# Fitting a minibinder to a NigD-like beta sandwich

How does a small protein grip a surface that mixes aromatic rings, aliphatic side chains and charges of both signs? Covering the oily groups releases water, but any polar group buried alongside them needs a new partner. That is the problem posed by this site on the NigD-like C-terminal beta sandwich domain-containing protein from Prevotellaceae.

The target sequence: MRKLLLCFCGAISLFSACKNENYKEGDGRYSYLTADFAEAHTDANKALTYMVNDAGDTLRFTQRRQLKSLNVADTAYRALVYYNRKVTGAEFINLSLIPVVAPVVDPGAVSDPLTFKSAWISKNKKYLNIGFAVKTGQGSEEKATQHVGMVCDSVGVAPNGHRVLYLRMTHSQNGVPQYYSVRSYLSIPLQTLSTGTIIHLRIRDYQRWITKNFSIER

The starting design, a 67-residue minibinder: MILSAFIDKFGDLVVLYEDDDGEIRIKIVDPDDDDDDNFVTVPKGDDDPRRFRYEIKDDYRVKLYEE

Here is the predicted structure of the unmutated complex.
């Protein structure tokens, strides 16, 4: 009678992977992540329920999420919304709030340099969007924060009788360190402007003043 | 803690991270900025921020290396 004793010495010398390989990709629930410029809507409990993107599509969120930054119920937030497209709706991941900045009169507002990236009118014609970057550093105890805004320096009339708004993007670096660039957007609301109004926009880039012109269409 | 990093459809580097309170935060970085050395920093409470160098893979995937 032969006893066959198979000793499986499984050498399980598994070294855990690299400690500094902090590799993240959308290979799970973050696969196929996308983003839209949108109005994100809260319910009576301040939970996000749906968004309307700039193309006019309504997408329902698959789960209700409350965020600390969204402290107003039953309202819409202008945001860049990151989500996964699902058959049942949009799986909300996060958002970056986009300031909606109505131009003000402030001749003393400064235009410290920033990095200009883009300016365009949204597909639904509601906003003039500006994509930019500002340089920032690690926050110490407290302190100085940067400010970005929009001023109207003057109003003119074109030969065709339409108004021309001379807008200037403002930026106060306010002594904030310039160690790395953070991407941001702002939106100028267009709904109070008459059709044919011309926007003459000036932006201070690190290299030069940039001028962009837009005509309001309906 | 880093949860995800990727390039969005606008070409921006997006980093999702969990802060010390467990809240999921987002940082958006310009990967084409001349002054970046292909790095991003992530806040860590009151401590110095954690610094990561990044590599972009296949136009959208991102690999992070803590420095």
């Amino acid at each position: 009678m032969r006893k066959l004793l198979l000793c499986f010495c499984g050498a399980i010398s598994l070294f855990s992977a690299c400690k500094n390989e902090n590799y993240k990709e959308g290979d799970g629930r973050y696969s196929y992540l996308t983003a839209d410029f949108a109005e994100a809507h809260t319910d009576a409990n301040k939970a996000l329920t749906y968004m309307v993107n700039d193309a006019g599509d309504t997408l329902r969120f698959t789960q209700r999420r409350q965020l600390k930054s969204l402290n107003v119920a039953d309202t819409a937030y202008r945001a860049l919304v990151y989500y996964n497209r699902k058959v049942t709706g949009a799986e909300f991941i996060n958002l970056s709030l986009i300031p909606v900045v109505a131009p003000v009169v402030d001749p003393g507002a400064v235009s410290d340099p920033l990095t200009f990236k883009s300016a365009w009118i949204s597909k639904n014609k509601k906003y003039l969007n500006i994509g930019f970057a500002v340089k920032t550093g690690q926050g110490s105890e407290e302190k100085a924060t940067q400010h970005v805004g929009m001023v109207c320096d003057s109003v003119g009339v074109a030969p065709n009788g339409h108004r021309v708004l001379y807008l200037r993007m403002t930026h106060s670096q306010n002594g904030v360190p310039q160690y790395y660039s953070v991407r941001s957007y702002l939106s100028i609301p267009l709904q109070t402007l008459s059709t044919g109004t011309i926007i003459h926009l000036r932006i201070r880039d690190y290299q030069r003043w940039i001028t962009k012109n837009f005509s309001i269409e309906r | 803690m880093i949860l995800s990093a990727f390039i969005d459809k606008f070409g921006d580097l997006v980093v999702l991270y969990e802060d010390d309170d467990g809240e999921i935060r987002i940082k958006i970085v310009d990967p084409d900025d001349d002054d970046d050395d292909n790095f991003v920093t992530v806040p860590k409470g009151d401590d110095d921020p954690r610094r990561f160098r990044y590599e972009i893979k296949d136009d959208y995937r991102v690999k992070l290396y803590e420095e």

Every structure and binding effect here is computed rather than measured. Each candidate carries substitutions in the current lead, the best binder so far, and is compared with it.

## D48H+V62Q+E66D

Does D48H+V62Q+E66D favour or disfavour binding? It is predicted to disfavour it strongly. In the starting binder, Asp48 and Glu66 make no steady contact, and Val62 only grazes the target's Lys24, yet the candidate cannot be placed reliably on the target. These contacts do not explain the loss.

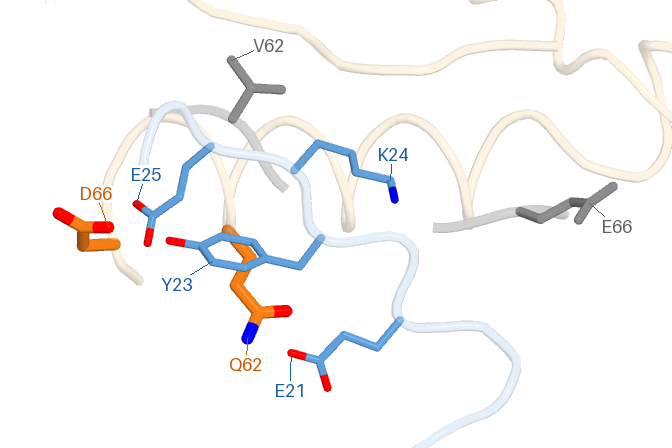
V62Q and E66D, overlaid on the earlier pose, with old side chains gray, new ones orange and target Glu21, Tyr23, Lys24 and Glu25 blue. Here and below, any dashes link polar atoms that lie close in one sampled model; the description keeps to bonds found in a majority of the models.

## D12Y+I28P+D35E

Would D12Y+I28P+D35E bind any differently from the current lead? Yes, far more weakly in the prediction, with no dependable pose. Beforehand, binder Asp12 forms a salt bridge with target Arg183, and binder Asp35 brushes target Lys135. Binder Ile28 rests against the target's Tyr82 and Arg183 and hydrogen-bonds to the latter, backbone to backbone. Proline lacks a backbone NH and could disrupt that pairing, though its effect is not isolated.

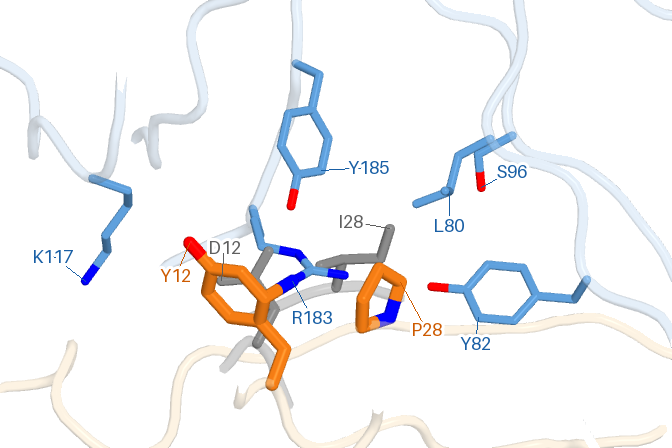
D12Y and I28P beside target Leu80, Tyr82, Ser96, Lys117, Arg183 and Tyr185.

## R61V+E66V

What should R61V+E66V do to binding strength? The expectation is a large drop. Arg61, on the binder's sixth strand, forms a salt bridge with target Glu25, while binder Glu66 has no lasting partner. Valine cannot supply that charge, and no convincing complex emerges, but either substitution could contribute.

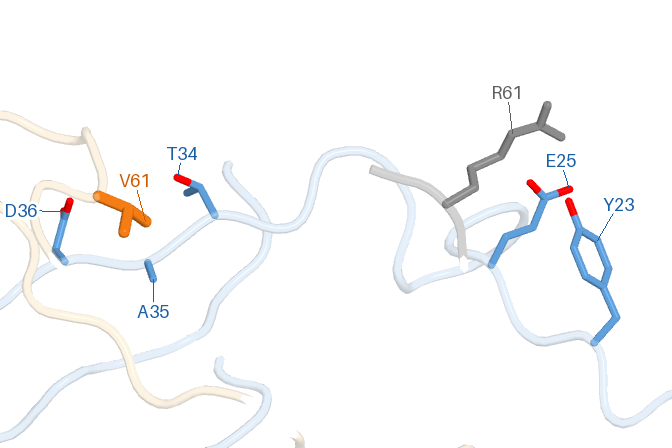
R61V, overlaid on the earlier pose, near target Tyr23, Glu25, Thr34, Ala35 and Asp36.

## R61L

Does R61L weaken or strengthen the association? It greatly weakens the predicted association, leaving the pose uncertain. Leucine, like valine, is hydrophobic and cannot pair with target Glu25. The starting design may depend on that salt bridge, or on a polar side chain here.

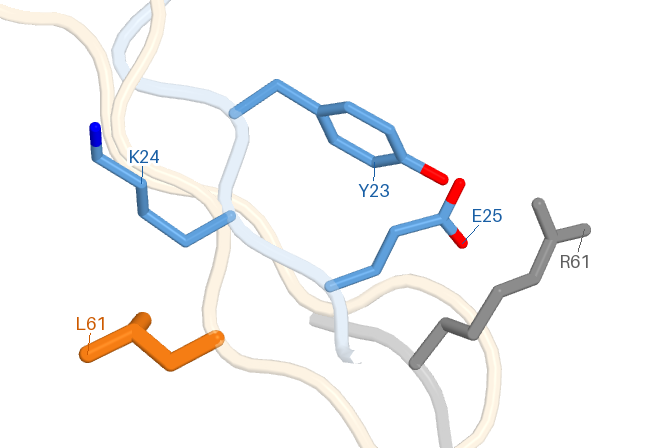
R61L, overlaid on the earlier pose, near target Tyr23, Lys24 and Glu25.

## L64K

Is binding favoured or disfavoured by L64K? It is disfavoured in the model. Leu64, also on the binder's sixth strand, lightly touches target Asn22 and Tyr23. With lysine the binder sits differently, and the new side chain skims target Ala11, Ile12 and Leu14. The added charge may make the original arrangement less comfortable.

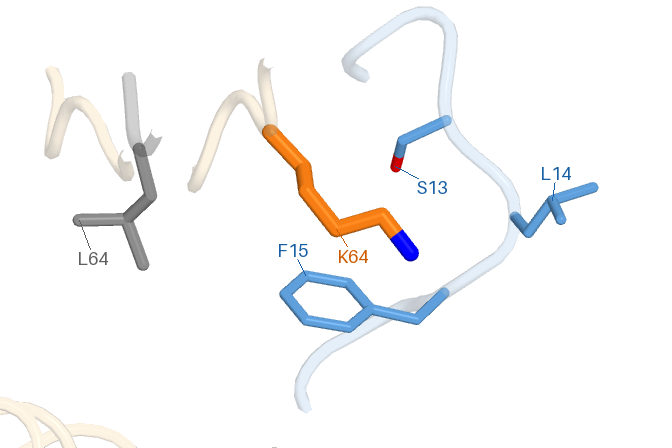
L64K, with the old binder overlaid on the new pose, near target Ser13, Leu14 and Phe15.

## I28T+D30N

Would I28T+D30N change how tightly the binder holds? Yes, the computed hold is far weaker, with no trustworthy pose. Threonine puts a smaller, polar group where binder Ile28 meets target Tyr82 and Arg183. Asparagine removes the charge that pairs binder Asp30 with target Lys117. Either loss could be responsible.

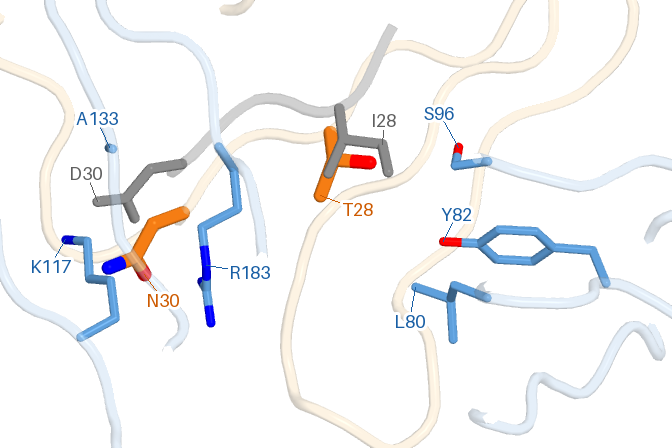
I28T and D30N beside target Leu80, Tyr82, Ser96, Lys117, Ala133 and Arg183.

## D8F+I26W+D35E

What would you expect from D8F+I26W+D35E? Predicted binding falls sharply, so the starting design remains the current lead. Binder Asp8 hydrogen-bonds to target Tyr82, binder Ile26 lies against target Tyr82 and Asn94, and binder Asp35 is peripheral. The candidate has no well-defined pose. Losing the hydrogen bond or crowding the tyrosine with large rings might explain this.

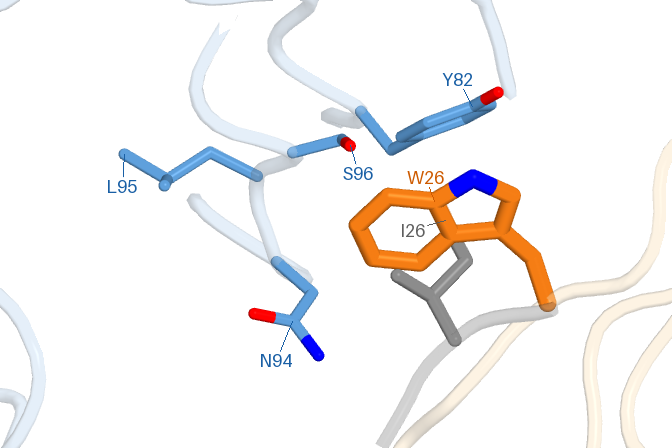
I26W beside target Tyr82, Asn94, Leu95 and Ser96.

## D12N

Does D12N loosen or tighten the association? It tightens the modelled association, and this candidate becomes the current lead. On the binder's second strand, Asn12 gives up aspartate's salt bridge but stays against target Arg183, hydrogen-bonding to it and to target Tyr185 as the pose shifts. An amide both donates and accepts hydrogen bonds and is cheaper to bury than a carboxylate, which may suit this spot.

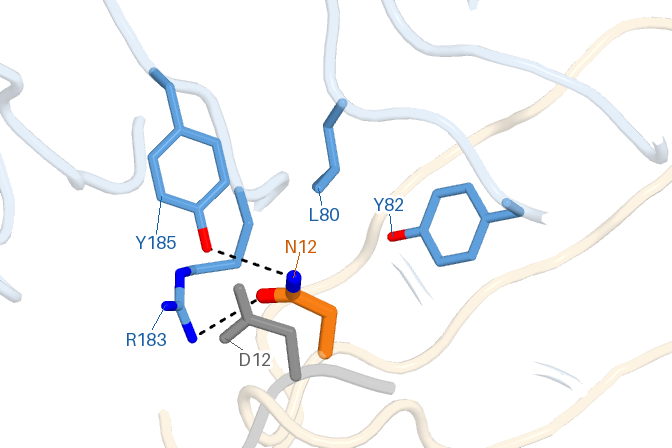
D12N beside target Leu80, Tyr82, Arg183 and Tyr185.

## I28L+V29F

Does I28L+V29F work for or against binding? The prediction strongly favours it, and both substitutions carry forward. On the binder's third strand, Leu28 keeps the backbone hydrogen bond to target Arg183 while trading packing against target Tyr82 for Ser96. Binder Val29 only skims the target, whereas Phe29 settles against its Tyr180 and Val182.

Elsewhere, binder Ser4 gains a hydrogen bond to the backbone of target Tyr30, while binder Phe39 and Val40 lose contact with target Tyr179 and Tyr180, respectively. The new ring plausibly buries more nonpolar surface, but neither substitution is tested alone.

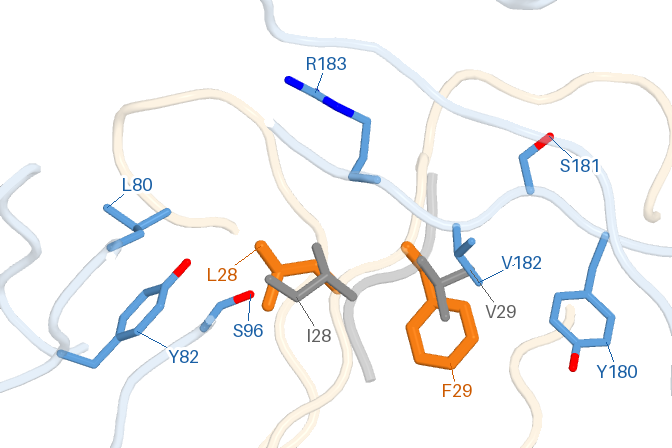
I28L and V29F beside target Leu80, Tyr82, Ser96, Tyr180, Ser181, Val182 and Arg183.

## I26P+F52Y

Would I26P+F52Y bind any differently? No, predicted binding is essentially the same, and the current lead stays. Binder Pro26 leaves target Tyr82 and lies along Asn94, Leu95 and Ser96, while binder Tyr52 touches target Tyr23 less than phenylalanine does. The backbone of binder Gly11 gains a hydrogen bond to target Arg183, but binder Thr41 loses its bond to target Tyr180. Such exchanges may cancel out.

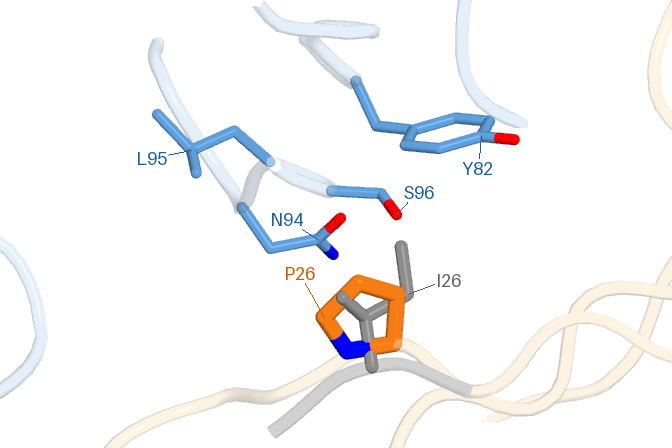
I26P beside target Tyr82, Asn94, Leu95 and Ser96.

## K9W

What, if anything, should K9W do to binding strength? Essentially nothing is expected to change, and it is not kept. Lys9, in a binder loop, hydrogen-bonds to the backbone of target Ala35 and pairs with target Asp36. Tryptophan makes no steady contact. The pose shifts, however, and new interactions, including a salt bridge from binder Asp30 to target Arg183, may compensate.

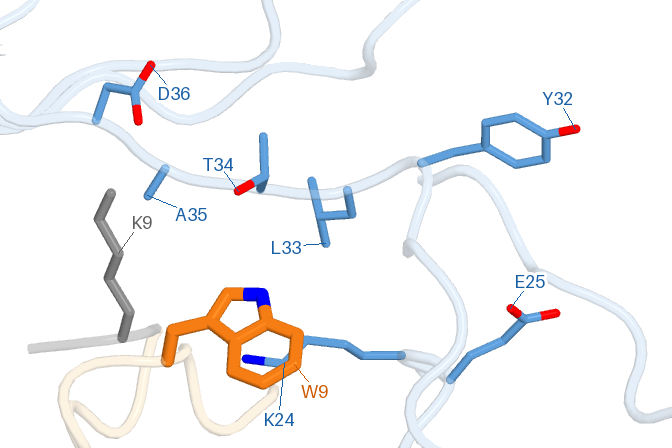
K9W near target Lys24, Glu25, Tyr32, Leu33, Thr34, Ala35 and Asp36.

## F10Y+K44F+F52Y

Does F10Y+K44F+F52Y weaken or strengthen the association? It strengthens the computed association, and all three substitutions join the current lead. Binder Tyr10 retains phenylalanine's packing against target Ala35, Phe37 and Leu80 and adds a hydrogen bond to the Ala35 backbone. Binder position 44 has no steady contact before or after, and position 52 loses its contact with target Tyr23. The new hydrogen bond is a plausible cause, though no candidate isolates it.

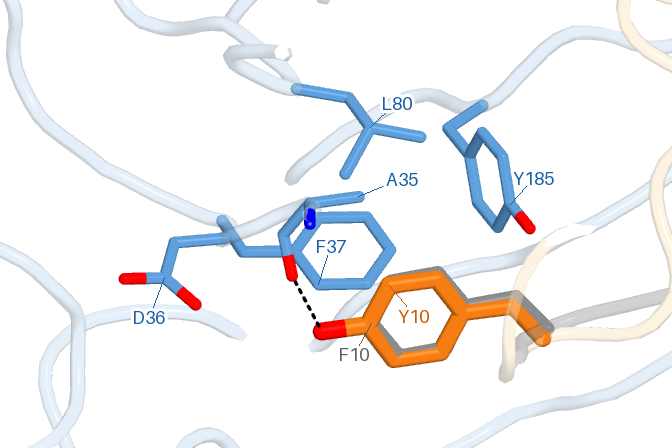
F10Y beside target Ala35, Asp36, Phe37, Leu80 and Tyr185.

## K27A+D46P

Would K27A+D46P alter the binder's grip? No, the modelled grip is about the same, and neither substitution is kept. Shortening binder Lys27 removes its contact with target Val182. In a binder loop, Pro46 makes a backbone hydrogen bond to target Gln138, where aspartate has no regular partner. These changes may offset each other or both be minor.

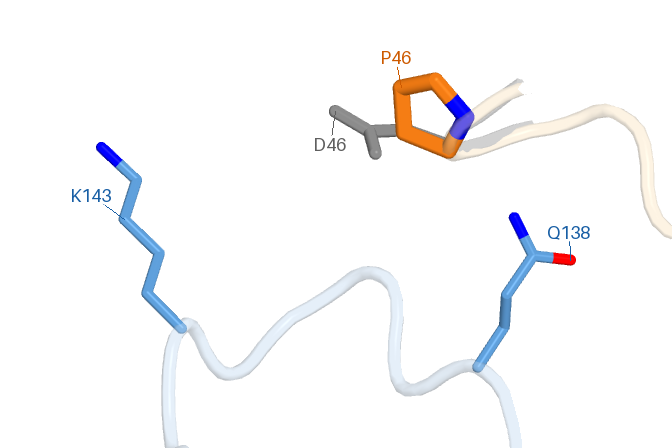
D46P, from the K27A+D46P candidate, near target Gln138 and Lys143.

## D46P

Does D46P alone favour or disfavour binding? It is predicted to do neither, so the current lead stands. Binder Pro46 now only brushes target Gln138, and binder Asp32 loses its salt bridge to target Lys117. Together with the previous candidate, this suggests that K27A also matters little.

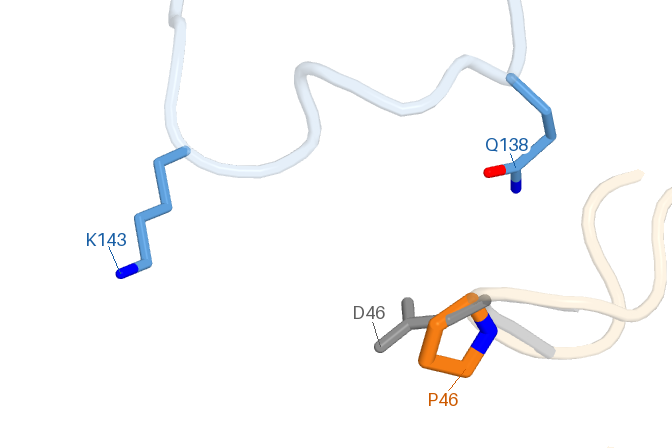
D46P near target Gln138 and Lys143.

## I2V+D30V+D33E

What is I2V+D30V+D33E likely to do to binding? It weakens predicted binding and is set aside. Binder Val2 loses isoleucine's contact with target Tyr23. Binder Val30 touches target Lys117 and Arg183 but cannot form aspartate's salt bridge with the lysine, and the longer binder Glu33 loses the hydrogen bond to target Ser181. Binder Asp32 also parts from target Lys117. A frayed polar network is a reasonable explanation, although the substitutions cannot be separated.

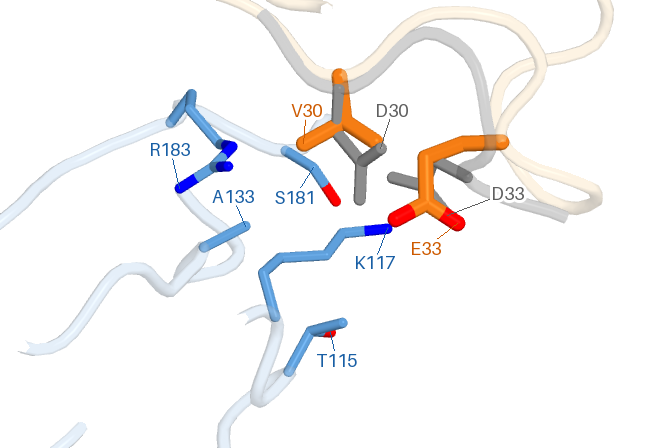
D30V and D33E beside target Thr115, Lys117, Ala133, Ser181 and Arg183.

## D12N+I28L+V29F+F10Y+K44F+F52Y

The best design overall combines these six substitutions. It is predicted to bind far better than the start, with a confidently modelled interface.

Its sequence: MILSAFIDKYGNLVVLYEDDDGEIRIKLFDPDDDDDDNFVTVPFGDDDPRRYRYEIKDDYRVKLYEE

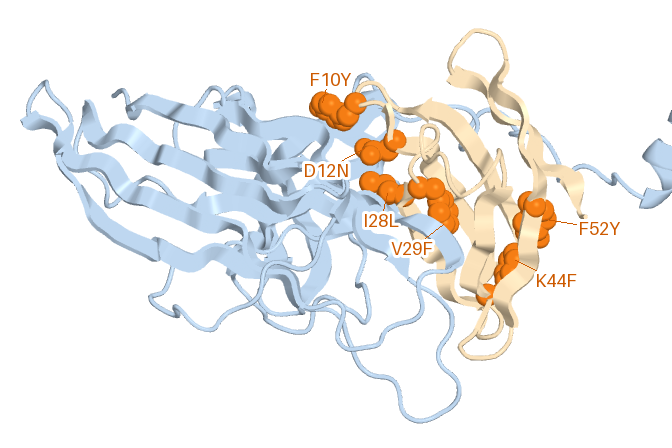
The final complex, with the target pale blue, the binder pale orange and the side chains that differ from the start as orange spheres.

## What this target wants from a binder

The predictions favour a binder strand that pairs with the backbone of target Arg183, carrying an aliphatic residue at 28 and an aromatic ring at 29 against target Tyr180 and Val182. At binder position 12 they prefer a neutral amide to aspartate, the only gain traced to a single substitution. Tyrosine at 10 offers both packing and a hydrogen bond.

The favoured design also surrounds target Tyr82 with binder Phe6, Asp8, Val14 and Ile26. Its loop aspartates at 30, 32, 33 and 35 face target Lys117, Ser181 and Lys135. Binder positions 9, 27 and 46 appear more tolerant.

The predictions argue against lysine at binder position 64 and aliphatic residues at 61, although both are tested only in the starting design, and Arg61's salt bridge is absent from the final interface. Proline or threonine at 28, an uncharged residue at 30, and bulky rings at 8 and 26 also call for caution, with less certainty because each appears only alongside other substitutions.